# Antibody mutations at a dihydrofolate reductase interface

The target is dihydrofolate reductase from unclassified Gammaproteobacteria.

Target sequence: MKKRIRIARNRSSGSNVKLSIIAARSKNGVIGNGSNIPWKAEGEQKLFKDITMGGVLIMGRKTYQSIGKPLPGRETIVISRTQKQRLDSVELWNCLPDALNSAAKKGKPIFVAGGGEIYSQTIRIADYLHLTTVHTHAEGNIRFPSIPAKFSLRQEDFYKSNINYTYQYYERDK

Starting antibody Fv, numbered sequentially along each chain: VH: EVQLVESGGGLVQPGGSLRLSCAASGFTLDEYNMSWVRQAPGKGLEWVSVIYGNGNTYYADSVKGRFTISRHNSKNTLYLQMNSLRAEDTAVYYCARFEFFSSVWGQGTTVTVSS VL: DIVMTQSPSFLSASVGDRVTITCRASQGILFNLLAWYQQKPGKAPKLLIYAASYLKSGVPSRFSGSGSGTEFTLTISSLQPEDFATYYCQQTYDSEQYTFGQGTKLEIK

The two are predicted to dock like this:
């Protein structure tokens, strides 16, 4: 699943740098309730790790706080307008374009890992979606954005667990 | 409502100095990257400078070493200190907030550099 | 530095015409972070298109944007009298230099 994105040079006709979104959501589209994730599906974290290993993760400050530390084997970029103090072992930017620019220079696959506002901003420019739907309904005020019609489902895998989940992989149409 | 209002433009002689101000309302200035953009009479838009939320600054080559962008966070005000002014610096100066989905512009303030 | 070059610099057209303005970048513009602006005399620029192809809320659907990499296009499908203005592209990828194209003045024939 993981694909290395190479940023050797920009060509006149296009870009080789690709952007992925990775997210887990409930059946009713919830990705959080405040800063909390309202489920625990065994195996979902390993799937996230397997997809993102060796990549660059872009996330909001609340998502980073929920994780608590930089994830091994991935570079982490945090976006926050209000965070004033440096965060150990991660890059900090106050806006998405600067985070994307920094990520593009690293020559690694780029994954947007949340939260809801950042998903909404990036889904219009993402090339790939890695979406896990956990088979439960969740109460929450933060939802994953509607998937644009330009995305086509390419792969779908079912996983049996304490809470069953379905992994879906989308590509943006050319 | 988000607004930007520039002030401090005027007539100045070559070699002189002038400080432009941009008052922001409806948002917290240091949460955004803020830019100055100028437009000489009858000419196109020229990006001049940016200050990032983290305080880093960048300048167009045409103004490096002469102009300084800054802000005063408690006043929610952006500044452009212009030194060693030249005739080619004559322009309308806009402050602007550029974002992914939007941009906010002030009305502009006119700087005229003339003997 | 990323240099943005618009073509044409000047365009004369009639109400109802379809017009196309091209913006070329000296380097690839990643993630389609390119904007289009309309400016009328005495006014600040107005955002029309962001991320190369997405219409800003409130902008008429006769405006459209396309392109990627180094070449981008603004199209007005049927000119209206209020569309006579100067148009600018802006790269928003490299925020250390939010460079603009030189502009395209669109005048009534």
């Amino acid at each position: 699943m993981k694909k290395r994105i190479r940023i050797a040079r920009n060509r006149s006709s296009g870009s080789n740098v690709k952007l992925s979104i990775i997210a887990a959501r409930s059946k009713n589209g919830v990705i959080g309730n405040g800063s909390n994730i309202p489920w625990k599906a065994e195996g979902e974290q390993k799937l996230f790790k397997d997809i993102t290993m060796g990549g660059v993760l872009i996330m909001g400050r609340k998502t980073y706080q929920s994780i608590g530390k930089p994830l091994p084997g991935r570079e982490t970029i945090v976006i926050s307008r209000t965070q004033k103090q440096r965060l150990d072992s991660v890059e900090l930017w106050n806006c998405l374009p600067d985070a994307l620019n920094s990520a593009a220079k690293k020559g690694k696959p780029i994954f947007v890992a949340g939260g809801g506002e950042i998903y909404s901003q990036t889904i219009r420019i993402a090339d790939y979606l890695h979406l896990t739907t956990v088979h439960t309904h969740a109460e929450g005020n933060i939802r994953f954005p509607s998937i644009p019609a330009k995305f086509s489902l390419r792969q779908e895998d079912f996983y049996k667990s304490n809470i069953n989940y379905t992994y879906q992989y989308y590509e943006r149409d050319k | 409502e988000v607004q930007l209002v520039e002030s401090g433009g005027g007539l100045v002689q070559p070699g002189g100095s002038l400080r432009l101000s941009c008052a922001a309302s409806g948002f917290t200035l240091d949460e955004y990257n803020m830019s100055w953009v100028r437009q000489a009479p009858g000419k196109g838009l020229e990006w001049v400078s940016v200050i990032y939320g983290n305080g880093n600054t960048y300048y167009a080559d045409s103004v490096k070493g002469r102009f300084t962008i800054s802000r005063h966070n408690s006043k929610n005000t952006l500044y452009l200190q212009m030194n060693s002014l030249r005739a080619e610096d004559t322009a309308v100066y806009y402050c602007a907030r550029f974002e992914f989905f939007s941009s906010v512009w002030g009305q502009g303030t006119t700087v005229t550099v003339s003997s | 530095d990323i240099v943005m070059t618009q073509s044409p610099s000047f365009l004369s057209a009639s109400v109802g015409d379809r017009v196309t303005i091209t913006c070329r970048a000296s380097q690839g513009i990643l993630f389609n972070l390119l904007a289009w602006y309309q400016q009328k005399p005495g006014k600040a620029p107005k955002l029309l298109i962001y991320a190369a192809s997405y219409l800003k809320s409130g902008v008429p659907s006769r405006f459209s944007g396309s392109g990627s990499g180094t070449e981008f296009t603004l199209t007005i499908s049927s000119l209206q009298p209020e569309d006579f203005a100067t148009y600018y592209c802006q790269q928003t990828y490299d925020s250390e230099q939010y460079t603009f194209g030189q502009g395209t003045k669109l005048e009534i024939k």

All structures and effects here come from comparing computed complexes, and none is measured.

## Heavy-chain loops H3 and H1

With heavy F100Y, in CDR-H3, the modelled interface deteriorates sharply. The phenylalanine rests against target Q121 and I125, whereas the mutant cannot be placed reliably on the target. The added hydroxyl may be hard to accommodate in a partly nonpolar site.

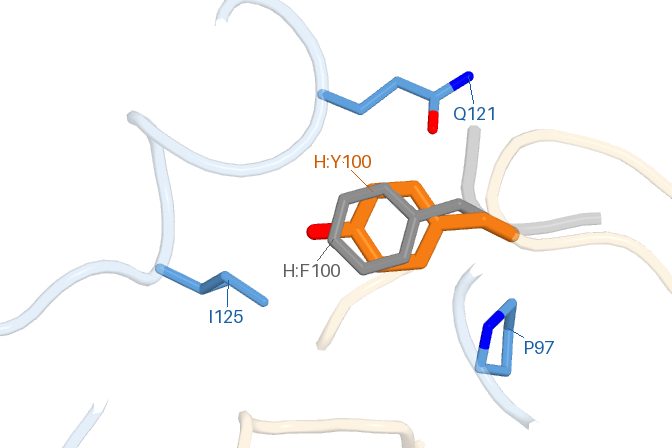
Heavy F100Y near target P97, Q121 and I125, with the old side chain gray, the new one orange and target residues blue. Only one of the repeated predictions is pictured each time, with dashes for its possible hydrogen bonds; the discussion ignores those that don't recur across predictions.

Heavy N33S, in CDR-H1, is predicted to bind far more weakly than the start. The asparagine hydrogen-bonds to target N94 and D98, and with serine no dependable binding arrangement emerges. Serine is polar too, but perhaps too short to reach these partners.

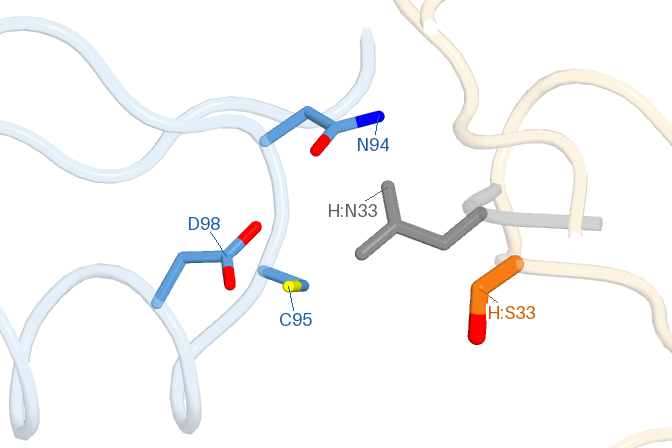
Heavy N33S with target N94, C95 and D98.

Heavy N33H also makes the modelled interface deteriorate severely, again leaving the antibody's placement uncertain. Since both a smaller and a bulkier polar residue fail, this site probably depends on the size and hydrogen-bonding geometry of asparagine's amide.

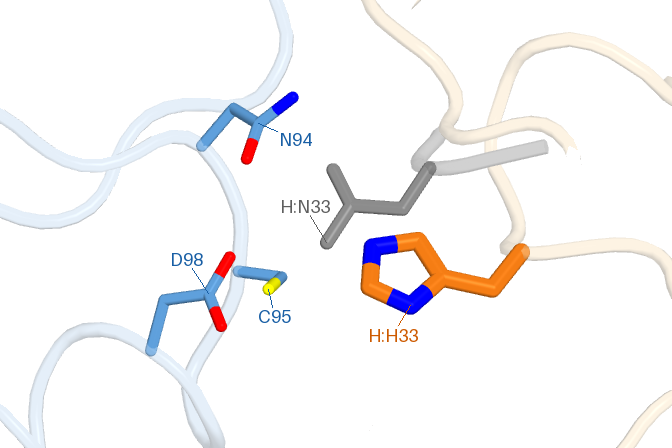
Heavy N33H with target N94, C95 and D98.

Back in CDR-H3, heavy F101Y improves the modelled interface and becomes the current lead. The ring still lies against target Q121, and light Y50 gains packing against target R124. The polar surroundings may suit a hydroxyl, although no new hydrogen bond appears in this mutant.

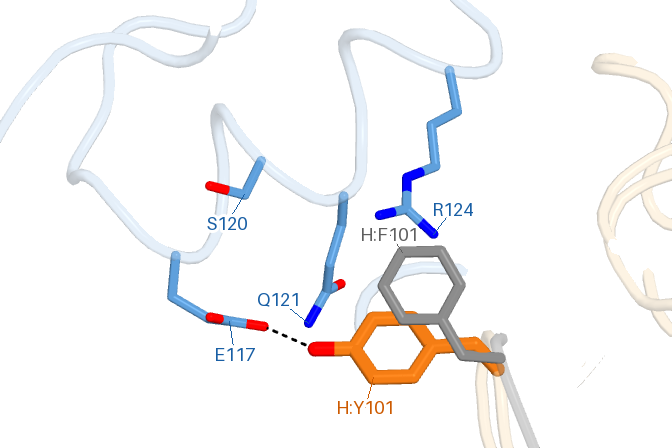
Heavy F101Y with target E117, S120, Q121 and R124.

## Light loop L3 and heavy loop H1

Light Y93I, in CDR-L3, is predicted to bind more tightly and is carried forward. Tyrosine touches target N101 and hydrogen-bonds to it through the backbone. Isoleucine gives up that bond but packs against both N101 and P97. Heavy F100 shifts from target I125 toward P97, while light L30 reaches target A104 and light L33 reaches I125. A compact hydrophobic residue seems to let the loops settle against this helix.

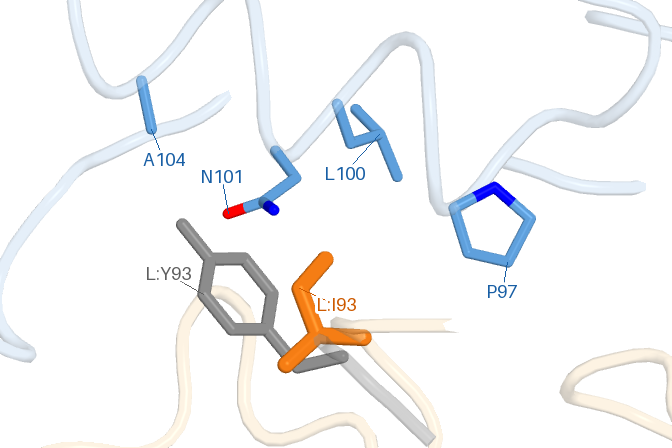
Light Y93I with target P97, L100, N101 and A104.

The modelled interface deteriorates with heavy D30S, in CDR-H1. In the current lead, the aspartate makes a backbone hydrogen bond to target K84, while serine only grazes target T82. Heavy N33 also loses its bonds to target N94 and D98, and new bonds from heavy Y52 and N54 apparently do not compensate. The negative charge may help hold the loop beside the lysine.

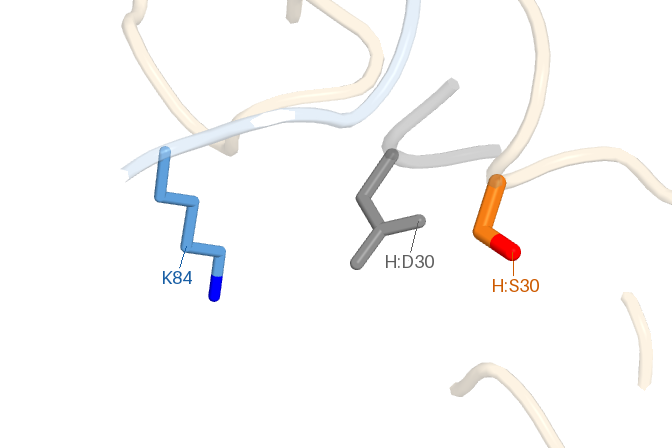
Heavy D30S with target K84.

Light T92I, in CDR-L3, improves the modelled interface and joins the current lead. Both residues make only marginal contact with target P97, so the benefit is probably indirect. Heavy F100 regains target I125, heavy Y101 hydrogen-bonds to target E117, and light I93 forms a backbone bond to target N101. In exchange, light L30, L33 and I93 give up the packing they had recently gained.

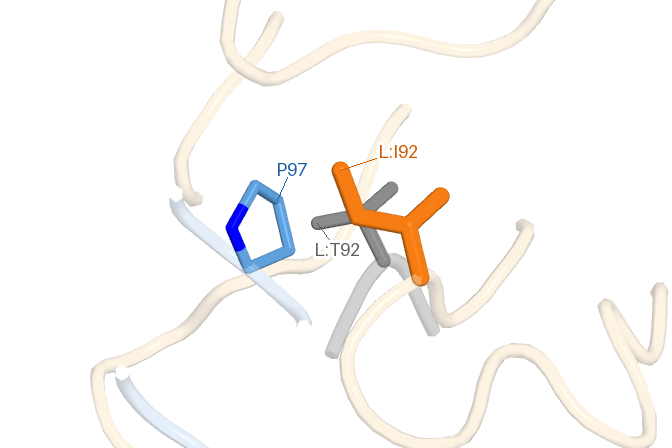
Light T92I with target P97.

## Charged positions in H3, L2 and L3

A mutant combining heavy E99D, light S53D and light E96R is predicted to bind more tightly, and all three mutations are kept. Heavy E99 forms a salt bridge with target R81, which the shorter aspartate does not maintain. Light S53 and E96 have no consistent partners, but D53 sits at the fringe of target K150 and R172, and R96 forms a salt bridge with target D98.

The antibody also shifts: heavy Y52 gains packing on target C95 and a hydrogen bond to D98, while heavy D30 loses a salt bridge with target K84. Replacing an acid with a base near D98 makes chemical sense, but no single mutation can be credited.

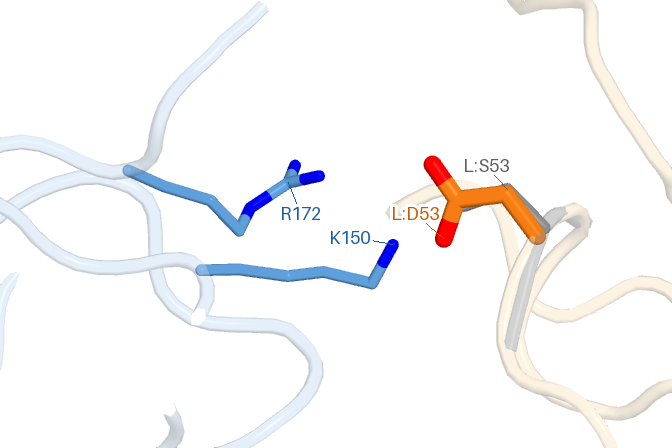
Light S53D with target K150 and R172, the old binder laid onto the new pose.

## Light-chain loops and heavy position 101

Light F31V, in CDR-L1, is predicted to bind much more weakly than the current lead. Phenylalanine spans a hydrophobic patch of target V17, L19, L100 and I125, of which valine retains only L19 and I125. Heavy Y101 also loses contact with target S120 and the I123 backbone. Valine is probably too small to cover the patch, and a new salt bridge between light D53 and target R172 does not rescue it.

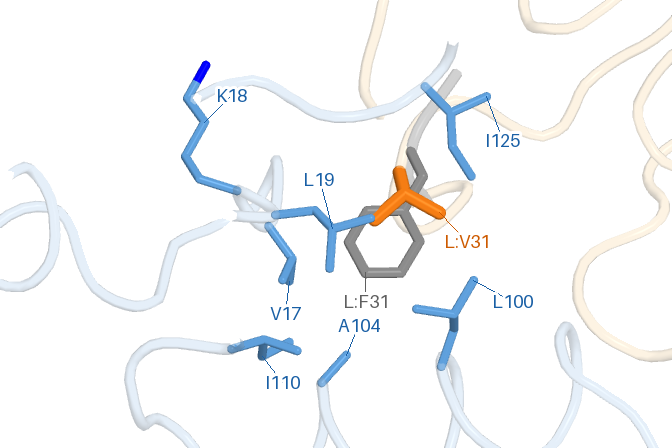
Light F31V with target residues including V17, L19, L100 and I125.

With light Y54D, in CDR-L2, the modelled interface deteriorates. Tyrosine lies against target R124 and K150 and hydrogen-bonds to the R124 backbone. Aspartate trades all this for a salt bridge with R124, and heavy N54 loses its bonds to target R81 and N94. A ring along these long basic side chains appears to be worth more than a charge pair, which must compete with water.

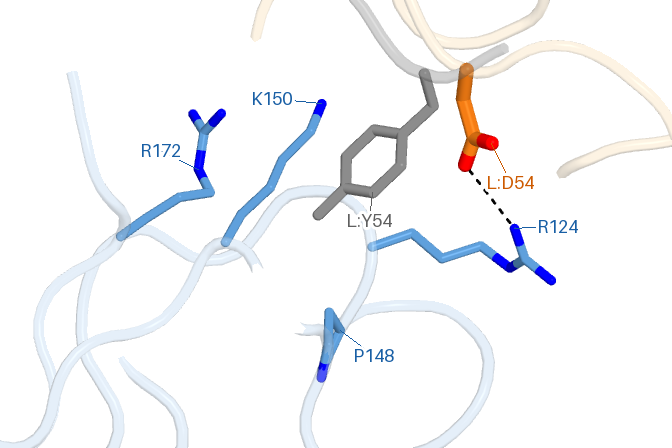
Light Y54D with target R124, P148, K150 and R172.

Light I93L, in CDR-L3, is predicted to bind more weakly. Leucine preserves the packing and backbone bond with target N101 but loses isoleucine's contact with L100. The salt bridge from light R96 to target D98 disappears too. Because these side chains are isomers, the result suggests that the position of the branch matters.

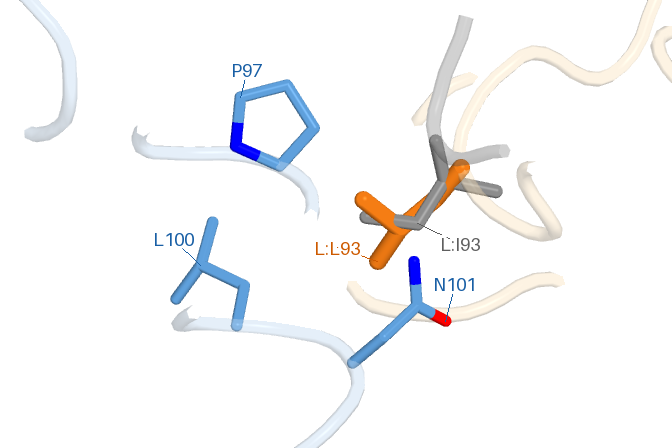
Light I93L with target P97, L100 and N101.

Heavy Y101W, light F31W and light D94N together make the modelled interface deteriorate greatly. In the current lead, heavy Y101 hydrogen-bonds to the target backbone from S120 through R124. Tryptophan loses these bonds and the packing on R124, though it still touches S120 and Q121. Light W31 keeps the hydrophobic patch and adds target A104, while light N94 loses aspartate's faint contact with target N101. The missing tyrosine hydroxyl is a plausible cause, but the mutations are not tested separately.

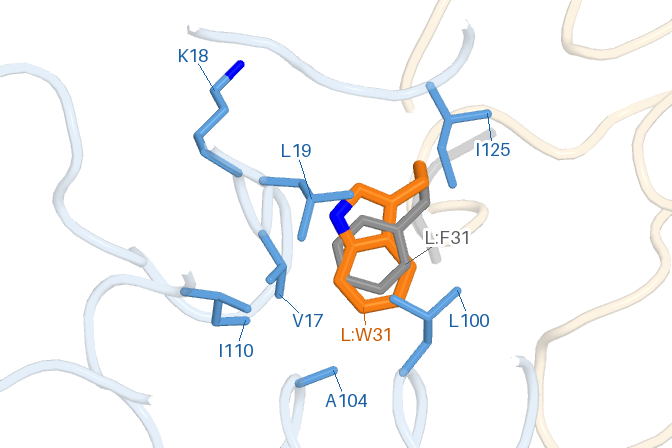
Light F31W with target residues including V17, L19, L100, A104 and I125.

For light L30M, in CDR-L1, the prediction is weaker binding. Methionine keeps leucine's contacts with target V17 and A104 but not N101, and heavy Y52 lets go of target C95 and D98. The flexible, unbranched chain may seat the loop less firmly.

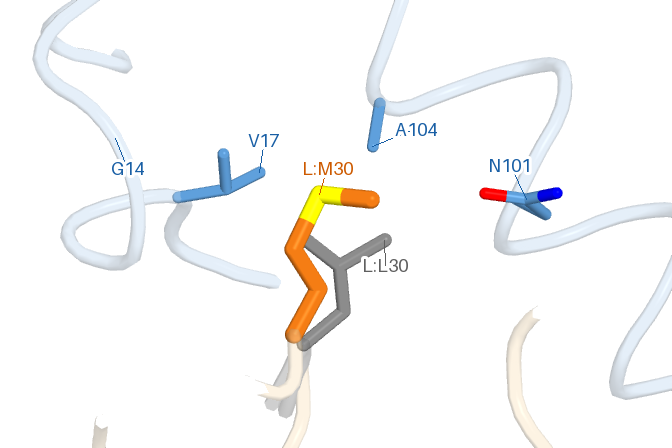
Light L30M with target G14, V17, N101 and A104.

Light F31Y leaves the modelled interface about as good as before, so the current lead keeps phenylalanine. Tyrosine covers the same hydrophobic patch and adds a hydrogen bond to the backbone of target L100, while light I93 loses its packing on that residue. The gain and loss may cancel.

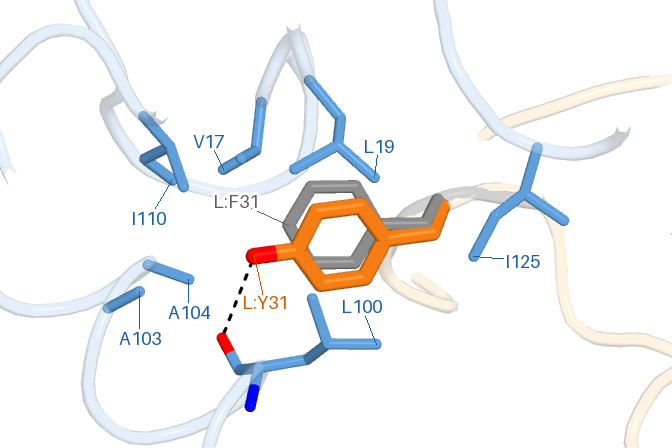
Light F31Y with target residues including V17, L19, L100 and I125.

## The whole interface

The best design carries heavy E99D and F101Y with light S53D, T92I, Y93I and E96R. Its interface is modelled with confidence, and it is predicted to bind far more tightly than the start.

Final sequence: VH: EVQLVESGGGLVQPGGSLRLSCAASGFTLDEYNMSWVRQAPGKGLEWVSVIYGNGNTYYADSVKGRFTISRHNSKNTLYLQMNSLRAEDTAVYYCARFDFYSSVWGQGTTVTVSS VL: DIVMTQSPSFLSASVGDRVTITCRASQGILFNLLAWYQQKPGKAPKLLIYAADYLKSGVPSRFSGSGSGTEFTLTISSLQPEDFATYYCQQIIDSRQYTFGQGTKLEIK

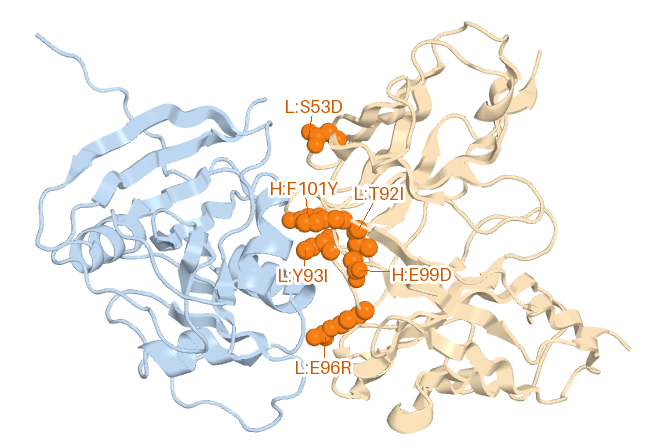
The final complex, with the target pale blue, the binder pale orange and side chains that differ from the start as orange spheres.

The predictions favor hydrophobic coverage of the target surface around V17, L19, P97, L100 and I125. That means phenylalanine at heavy 100, phenylalanine or tyrosine at light 31, leucine at light 30 and isoleucine at light 93, with isoleucine at light 92 probably helping indirectly.

Around target S120 to R124, they favor tyrosines at heavy 101 and light 54, which combine packing with hydrogen bonds to the target backbone. Target D98 pairs with light R96 and heavy Y52, although the arginine's contribution is not isolated.

The changes to avoid are shrinking light F31, adding a hydroxyl to heavy F100 and trading light Y54 for an acid. Heavy N33 and D30 are also best left alone on this evidence, even though neither is among the final design's main contacts.